# Antibody variants against an Actinomadura sigma factor domain protein

The target is an RNA polymerase sigma factor 70 region 4 type 2 domain-containing protein from Actinomadura.

Target sequence: MGKHTGSLAPGLPGERARPAVVARAFQTLPSAHREILTETVFRDRSVNEAAATLGVPVDVVKVRVYHALRALNTALSAPHPMM

Starting antibody Fv, numbered sequentially along each chain: VH: EVQLVESGGGLVQPGGSLRLSCAASGFFFDYRVMNWVRQAPGKGLEWVGEIRSKVDGLTTHYAESVKGRFTISRDDSKNSLYLQMNSLKTEDTAVYYCARGPVFFGGSYLLNNKDYPWGQGTTVTVSS VL: DIVMTQTPLSLSVTPGQPASISCKSSQSLLHSDGKTNLNWVLQKPGQSPQRLIYEVSNRDSGVPDRFSGSGSGTDFTLKISRVEAEDVGVYYCMQDLTYWTFGQGTKLEIK

Backbone model:
């Protein structure tokens, strides 16, 4: 199953991307990962805005976002209780 | 401020090649799906293809009309998107836009409720 | 491929009057995440396209509340409650469930 689009019927059974599932996975992350994702992905801020807010260079922001997204993806793969 | 600026358009003969560029600024380019869309003179919008992030394998997908002739690539260190067009046909004459897609990571949309900014376009004319 | 079909292809409206544009998809646009992947895009004369509405009914930032979207499954509608001169352009429905596909466009003119 390499792709999530193109080959599957509408209304696909999904373990993915429900807002509640993302929110729970996000809450399992270390605070540093939650902070960087909040200031970038979830608030849709530029790299420069996030760097200024966090007091770090742009290259550091990019590295932190990569690791935080990787941790989030791993947390999304874990089984979760019923909401 | 989010900006997308296309370049590299021009006049080319059928069978020729061109490479288009799209310079991105003002957002996290690395984790965005990026798209090319074209518009032939007096016609509607036609999706050309997409490229996903490096973490999703730089996976590309193309409209059937361009498959095998066009190649999309990206360079995250330069915040740039590219379209290599080979074996050009008169039907490829269009304004070419780059457009920002959603944040897509590890098989999931993480943020897909934001705007899809478009560039101003670059014109490709394929004629004898 | 998902085919998107718009009606009408051309619409001429007296200022202050409502307008309605229909879009049908060849298959359901509902994703397994519970969201419906239907967007409306406007291209004003001489400008690049811009998205107006995402996930059927959510207005993008800066889009006036006279624009509203509705629908489900395969049938969708864009309504403009009171057309203004600045609303002139071509309106496209666009699906983003399986890559991107656009409808043919509806040209809105003021009469």
């Amino acid at each position: 199953m390499g792709k999530h689009t193109g080959s599957l019927a509408p209304g696909l059974p999904g373990e993915r991307a429900r807002p509640a599932v993302v929110a729970r996975a996000f809450q399992t992350l270390p605070s540093a990962h939650r902070e960087i994702l909040t200031e970038t992905v979830f608030r849709d801020r530029s790299v420069n805005e996030a760097a200024a807010t966090l007091g770090v260079p742009v290259d550091v922001v990019k590295v932190r976002v990569y690791h935080a997204l990787r941790a989030l993806n791993t947390a999304l793969s874990a089984p979760h209780p019923m909401m | 401020e989010v900006q997308l600026v296309e370049s590299g358009g021009g006049l080319v003969q059928p069978g020729g090649s061109l490479r288009l560029s799209c310079a991105a600024s003002g957002f996290f380019f690395d984790y965005r799906v990026m798209n090319w869309v074209r518009q032939a003179p007096g016609k509607g919008l036609e999706w050309v293809g997409e490229i996903r992030s490096k973490v999703d394998g730089l996976t590309t997908h193309y409209a059937e009309s361009v498959k095998g002739r066009f190649t999309i690539s990206r360079d995250d260190s330069k915040n740039s998107l590219y379209l290599q067009m080979n074996s050009l046909k008169t039907e490829d004459t269009a304004v070419y836009y780059c457009a920002r897609g959603p944040v897509f990571f590890g098989g999931s949309y993480l943020l897909n409720n934001k705007d899809y900014p478009w560039g101003q376009g670059t014109t490709v004319t394929v004629s004898s | 491929d998902i085919v998107m079909t718009q009606t009408p292809l051309s619409l001429s409206v007296t200022p202050g009057q409502p307008a309605s544009i229909s879009c049908k998809s060849s298959q359901s646009l509902l994703h397994s995440d519970g969201k419906t992947n239907l967007n409306w895009v406007l291209q004003k004369p001489g400008q690049s396209p811009q998205r107006l509405i995402y996930e059927v009914s959510n207005r993008d930032s800066g889009v006036p509340d006279r624009f509203s979207g509705s629908g489900s499954g395969t049938d969708f509608t864009l309504k403009i409650s009171r057309v203004e001169a600045e609303d002139v352009g071509v309106y496209y429905c666009m699906q983003d469930l399986t890559y991107w596909t656009f409808g043919q466009g509806t040209k809105l003119e003021i009469k």

All structures and binding effects described here are computed predictions, and none has been measured.

## 1. Light-chain S32F

Q: What does light-chain S32F do in CDR-L1?

A: It is predicted to bind worse than the start. Light-chain S32 only grazes target R18, and the mutant cannot be placed reliably, so contacts offer no explanation. The start remains the running best.

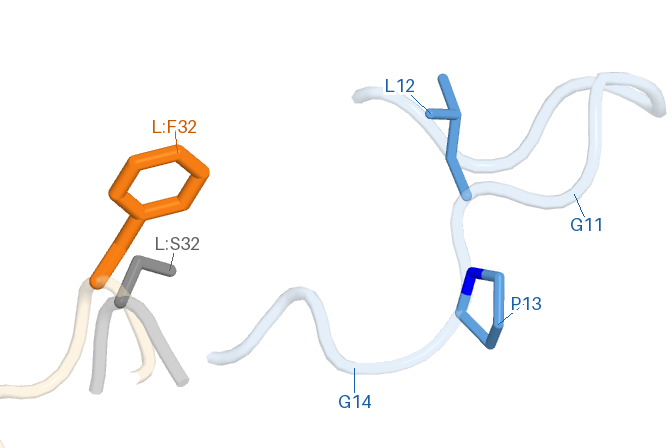
Light-chain S32F with target G11 to G14, showing the old side chain in gray, the new one in orange and target residues in blue. These views use one predicted model apiece and draw its polar contacts as dashes; the description keeps to bonds found in a majority of the models.

## 2. Heavy-chain S108Q

Q: How does heavy-chain S108Q fare in CDR-H3?

A: Predicted affinity is about the same, and the mutation is set aside. Serine brushes target R16 and A17, whereas the longer glutamine rests against target L76 in a shifted pose, apparently for no net benefit.

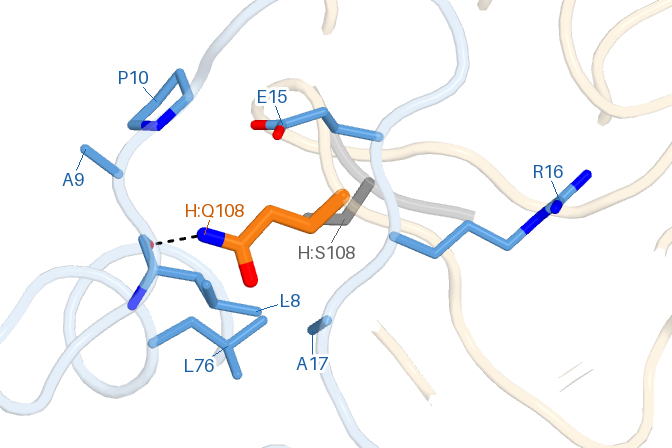
Heavy-chain S108Q with target residues including E15, R16, A17 and L76.

## 3. Heavy-chain D30A+Y109W

Q: What follows from heavy-chain D30A+Y109W, in CDR-H1 and CDR-H3?

A: Predicted affinity falls sharply. In the running best, heavy-chain D30 forms a salt bridge with target K62, and heavy-chain Y109 skims target A17. Alanine removes the charge and tryptophan adds bulk, but the mutant's pose is uncertain and neither mutation can be singled out.

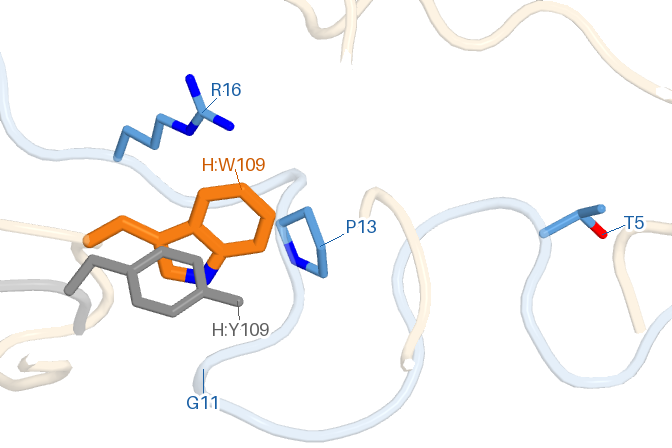
Heavy-chain Y109W with target T5, G11, P13 and R16.

## 4. Light-chain S32V

Q: What about light-chain S32V?

A: It underperforms the running best in silico. The pose moves, and a faint contact with target R18 becomes a backbone hydrogen bond, which does not explain the loss. Taken with S32F, this suggests that the position prefers a small, polar side chain to a hydrophobic one.

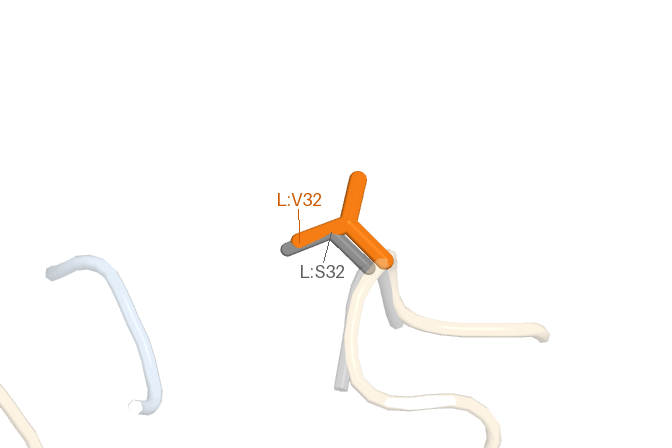
Light-chain S32V, with the old binder laid onto the new pose and no target residue close enough to draw.

## 5. Heavy-chain F28D

Q: How does heavy-chain F28D, in CDR-H1, compare?

A: It is expected to be a weaker binder. The phenylalanine lies against target T40, V47, V61, K62 and V65. The mutant has no dependable pose, but a short, charged aspartate is probably a poor match for this largely nonpolar patch.

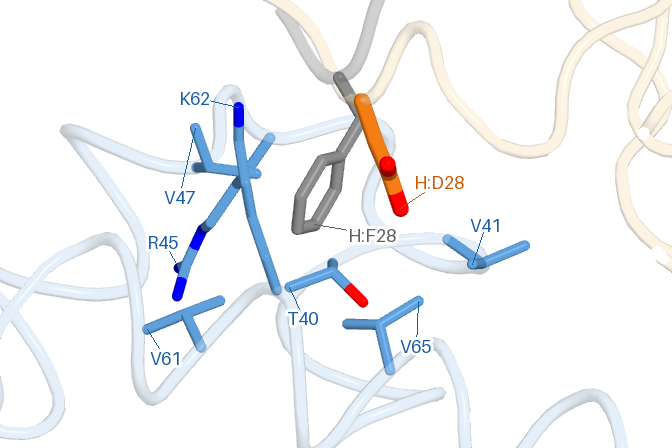
Heavy-chain F28D with target residues including T40, V47, V61, K62 and V65.

## 6. Heavy-chain S108R

Q: What happens with heavy-chain S108R?

A: Predicted affinity rises, and this mutant becomes the running best. Where serine hardly meets target R16 and A17, arginine forms a salt bridge with target E15, packs against E15 and L76, and hydrogen-bonds to N73 and S77. Its length and charge seem to let it link the target's loop and helix. The pose also shifts, bringing heavy-chain F104 and Y109 against target G14 and pairing the backbones of heavy-chain G107 and target E15.

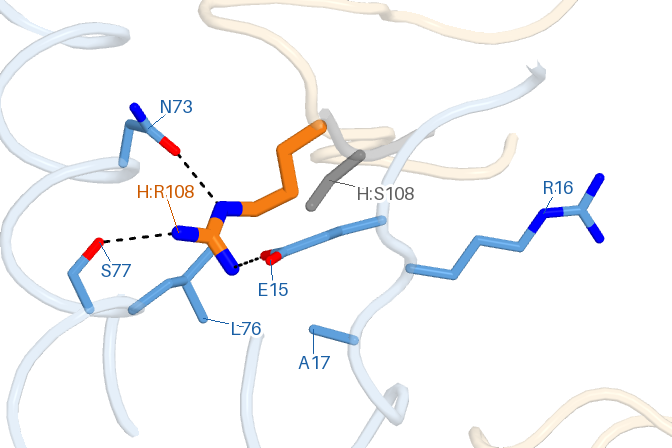
Heavy-chain S108R with target E15, R16, A17, N73, L76 and S77.

## 7. Heavy-chain F27P

Q: What is the effect of heavy-chain F27P in CDR-H1?

A: The mutant is predicted to bind worse. Phenylalanine lightly touches target D44, R45 and S46, while proline settles against D44. Heavy-chain Y31 gains contact with target Y66 and light-chain E55 a salt bridge with target R16, but light-chain T98 leaves target P13. These mixed changes give no clear cause.

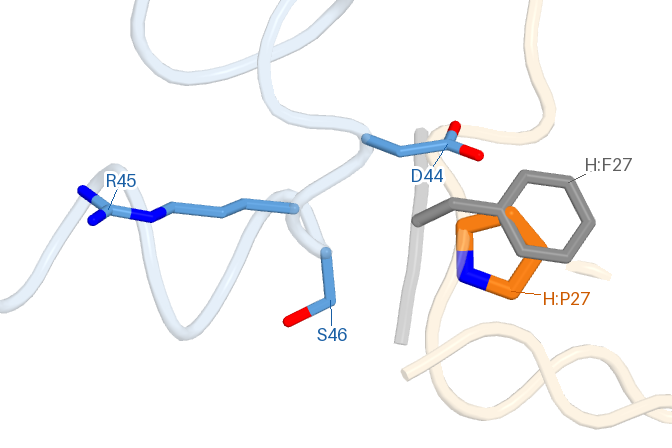
Heavy-chain F27P with target D44, R45 and S46.

## 8. Heavy-chain L111F

Q: How does heavy-chain L111F fare in CDR-H3?

A: It outperforms the running best in silico and is carried forward with S108R. Leucine contacts target V41 and F42; phenylalanine keeps those partners and extends to target L69 and L72. The larger ring probably fills this hydrophobic space between helices more completely.

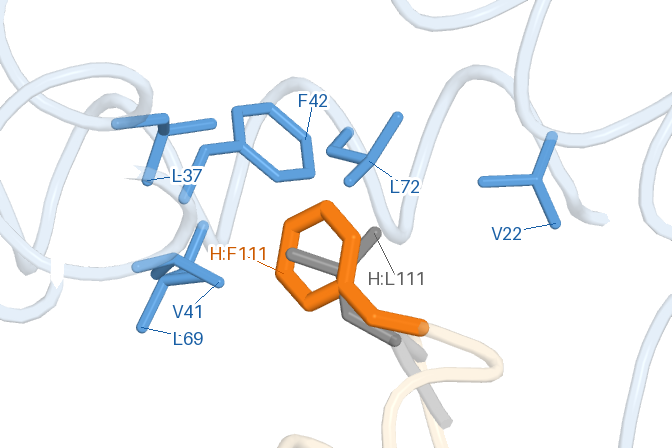
Heavy-chain L111F with target V22, L37, V41, F42, L69 and L72.

## 9. Heavy-chain R100H

Q: What does heavy-chain R100H do at the base of CDR-H3?

A: It is expected to be a much weaker binder. Arginine forms a salt bridge with target D44, whereas the shorter, mostly neutral histidine holds no lasting contact. Heavy-chain F28 also loses target K62, and heavy-chain L110 loses target L69 and L72, suggesting that the bridge steadies a wider area.

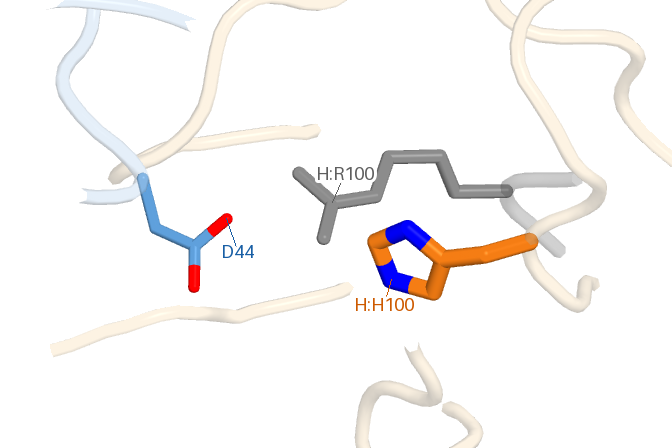
Heavy-chain R100H with target D44.

## 10. Light-chain N37Y

Q: What about light-chain N37Y in CDR-L1?

A: It is predicted to bind better and joins the running best. Like asparagine, tyrosine hydrogen-bonds to target R16, but it also packs against that residue, a plausible benefit of placing a ring beside arginine. Light-chain L97 adds a backbone hydrogen bond to target R16 and heavy-chain T59 meets target P10, although heavy-chain F111 loses target L69.

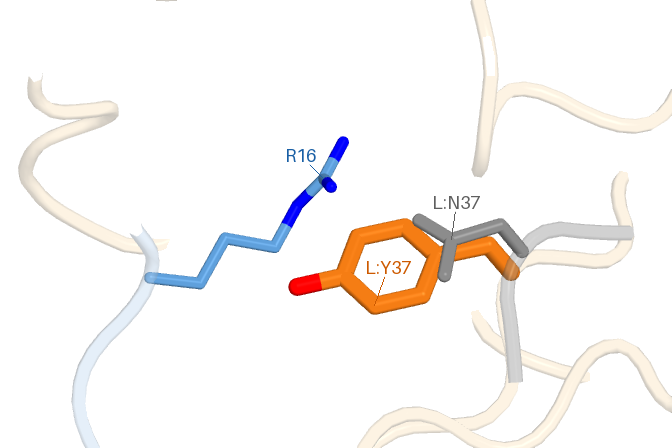
Light-chain N37Y with target R16.

## 11. Heavy-chain Y31W

Q: How does heavy-chain Y31W, in CDR-H1, compare?

A: Predicted affinity falls. Tryptophan retains tyrosine's contacts with target V65 and L69 and adds Y66, yet light-chain S32 loses its backbone hydrogen bond to target R18. The bigger ring may gain local packing at the expense of fit elsewhere.

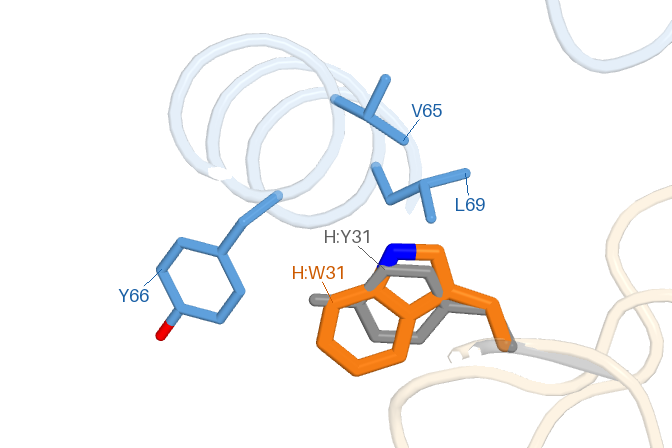
Heavy-chain Y31W with target V65, Y66 and L69.

## 12. Light-chain H31D

Q: What happens with light-chain H31D in CDR-L1?

A: It roughly matches the running best in silico and is not kept. Histidine's packing against target R16 gives way to a salt bridge, while light-chain Y37 loses its hydrogen bond to the same arginine. The gain and loss may cancel.

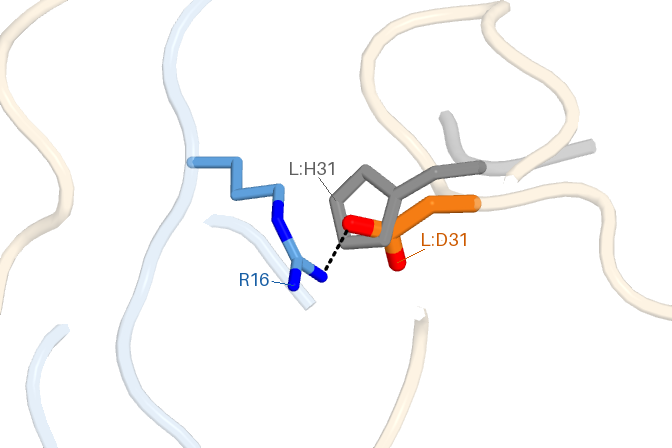
Light-chain H31D with target R16.

## 13. Heavy-chain D30W+F104M

Q: What follows from heavy-chain D30W+F104M, in CDR-H1 and CDR-H3?

A: The mutant is expected to be a stronger binder, and both mutations are kept. Tryptophan replaces the salt bridge to target K62 with packing, which lysine's long hydrocarbon stem can support. Methionine only grazes target G14, where phenylalanine sits closely, and heavy-chain T59 loses target P10. Neither mutation is tested alone, so the credit belongs to the pair.

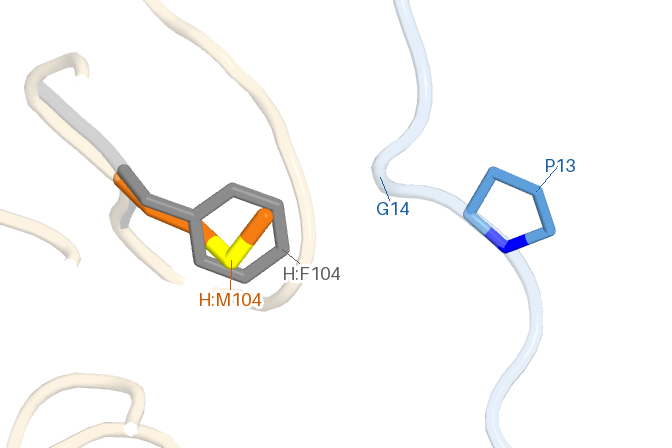
Heavy-chain F104M with target P13 and G14.

## 14. Heavy-chain F27R

Q: What is the effect of heavy-chain F27R?

A: It is predicted to bind far worse than the running best. Arginine trades phenylalanine's glancing contacts for a salt bridge with target D44. Heavy-chain Y31 gains target Y66, while heavy-chain V103 loses target V41. Since heavy-chain R32 and R100 already pair with target D44, more positive charge may crowd the site, and the lost ring may matter too.

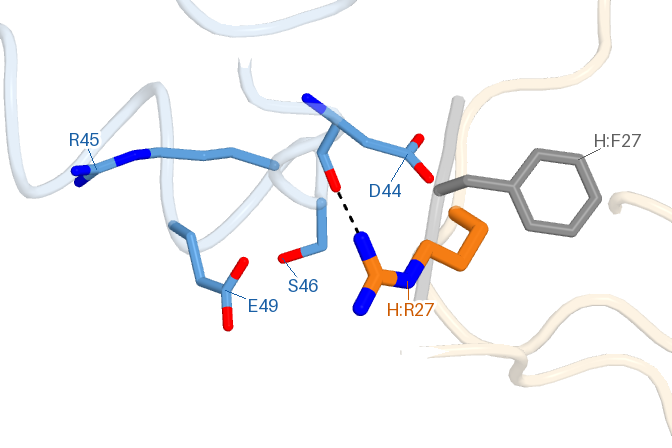
Heavy-chain F27R with target D44, R45, S46 and E49.

## 15. Heavy-chain L58T + light-chain Y99S

Q: How does heavy-chain L58T + light-chain Y99S fare, in CDR-H2 and CDR-L3?

A: The pair underperforms in silico. Heavy-chain position 58 has no persistent target contact before or after. Light-chain Y99 hydrogen-bonds to the backbone of target G11, a link the shorter serine loses. Hydrogen bonds from light-chain Y37 and L97 to target R16 also disappear. These losses may explain the result, though the mutations' effects cannot be separated.

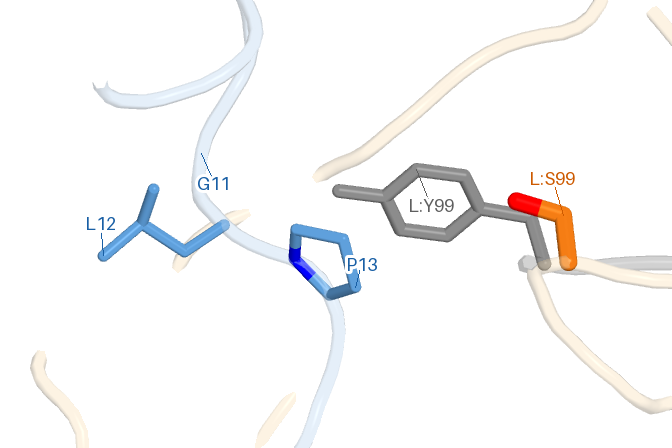
Light-chain Y99S with target G11, L12 and P13.

## 16. Heavy-chain R108I

Q: What does heavy-chain R108I do?

A: Predicted affinity falls. Isoleucine still touches target E15 but gives up the salt bridge, the packing against target L76 and the hydrogen bonds to target N73 and S77. Light-chain Y99 gains contacts with target G11 and L12, while light-chain D33 leaves target R16. Alongside S108Q, this suggests that the position benefits from reach and positive charge together.

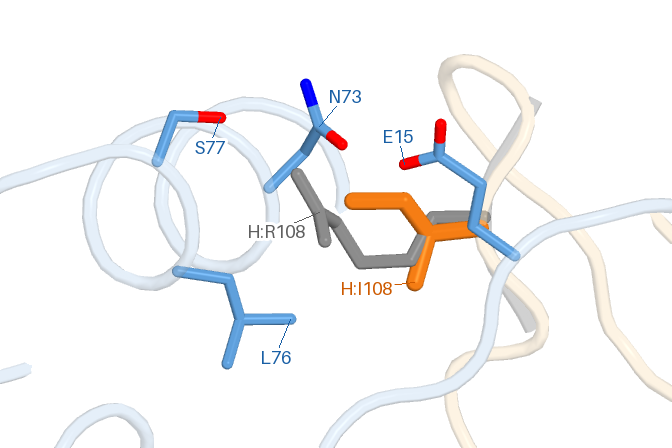
Heavy-chain R108I with target E15, N73, L76 and S77.

## 17. Heavy-chain F27N

Q: What happens with heavy-chain F27N?

A: This mutant is expected to be a weaker binder. Asparagine, like phenylalanine, only skims target D44, R45 and S46. Neighbouring heavy-chain F28 gains target V41 and a backbone hydrogen bond to target D44, but loses K62. With proline and arginine also disfavored, the ring at position 27 may serve mainly to shape CDR-H1.

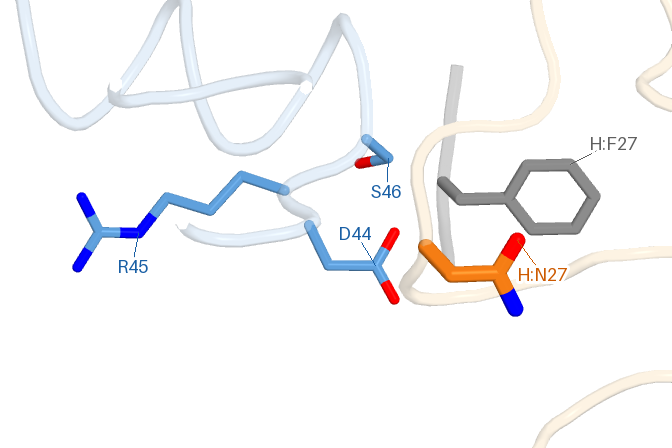
Heavy-chain F27N with target D44, R45 and S46.

## What this target wants from a binder

The overall best design is mutant 13, carrying heavy-chain D30W+F104M+S108R+L111F and light-chain N37Y. It is predicted to bind far better than the start, and its interface is modelled with confidence.

Final sequence: VH: EVQLVESGGGLVQPGGSLRLSCAASGFFFWYRVMNWVRQAPGKGLEWVGEIRSKVDGLTTHYAESVKGRFTISRDDSKNSLYLQMNSLKTEDTAVYYCARGPVMFGGRYLFNNKDYPWGQGTTVTVSS VL: DIVMTQTPLSLSVTPGQPASISCKSSQSLLHSDGKTYLNWVLQKPGQSPQRLIYEVSNRDSGVPDRFSGSGSGTDFTLKISRVEAEDVGVYYCMQDLTYWTFGQGTKLEIK

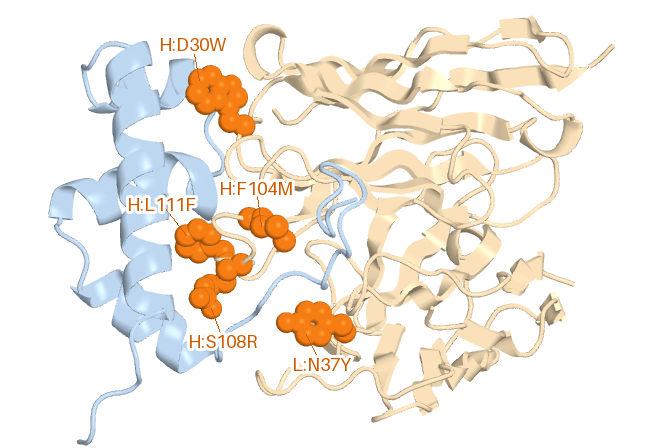
The whole final complex, with the target in pale blue, the binder in pale orange and side chains that differ from the start as orange spheres.

On the target's helices, the predictions favor aromatic side chains: heavy-chain F28 and Y31 around target V65, and heavy-chain F111 against target V41, F42 and L72. Heavy-chain F105 and L110 also cover this surface but are not varied. Heavy-chain W30 against target K62 is favored in combination with M104.

At the acidic sites, the predictions favor long, positive side chains, with heavy-chain R100 meeting target D44 and heavy-chain R108 joining target E15 to N73 and S77. Along the target's G11 to R18 loop, they favor light-chain Y37 against R16, a small, polar light-chain S32 and, less certainly, light-chain Y99.

They argue against replacing heavy-chain F27, making heavy-chain F28 acidic, enlarging heavy-chain Y31, shortening heavy-chain R100 or R108, and making light-chain S32 hydrophobic. An added salt bridge alone does not ensure higher predicted affinity, so each new contact needs weighing against what the rest of the interface loses.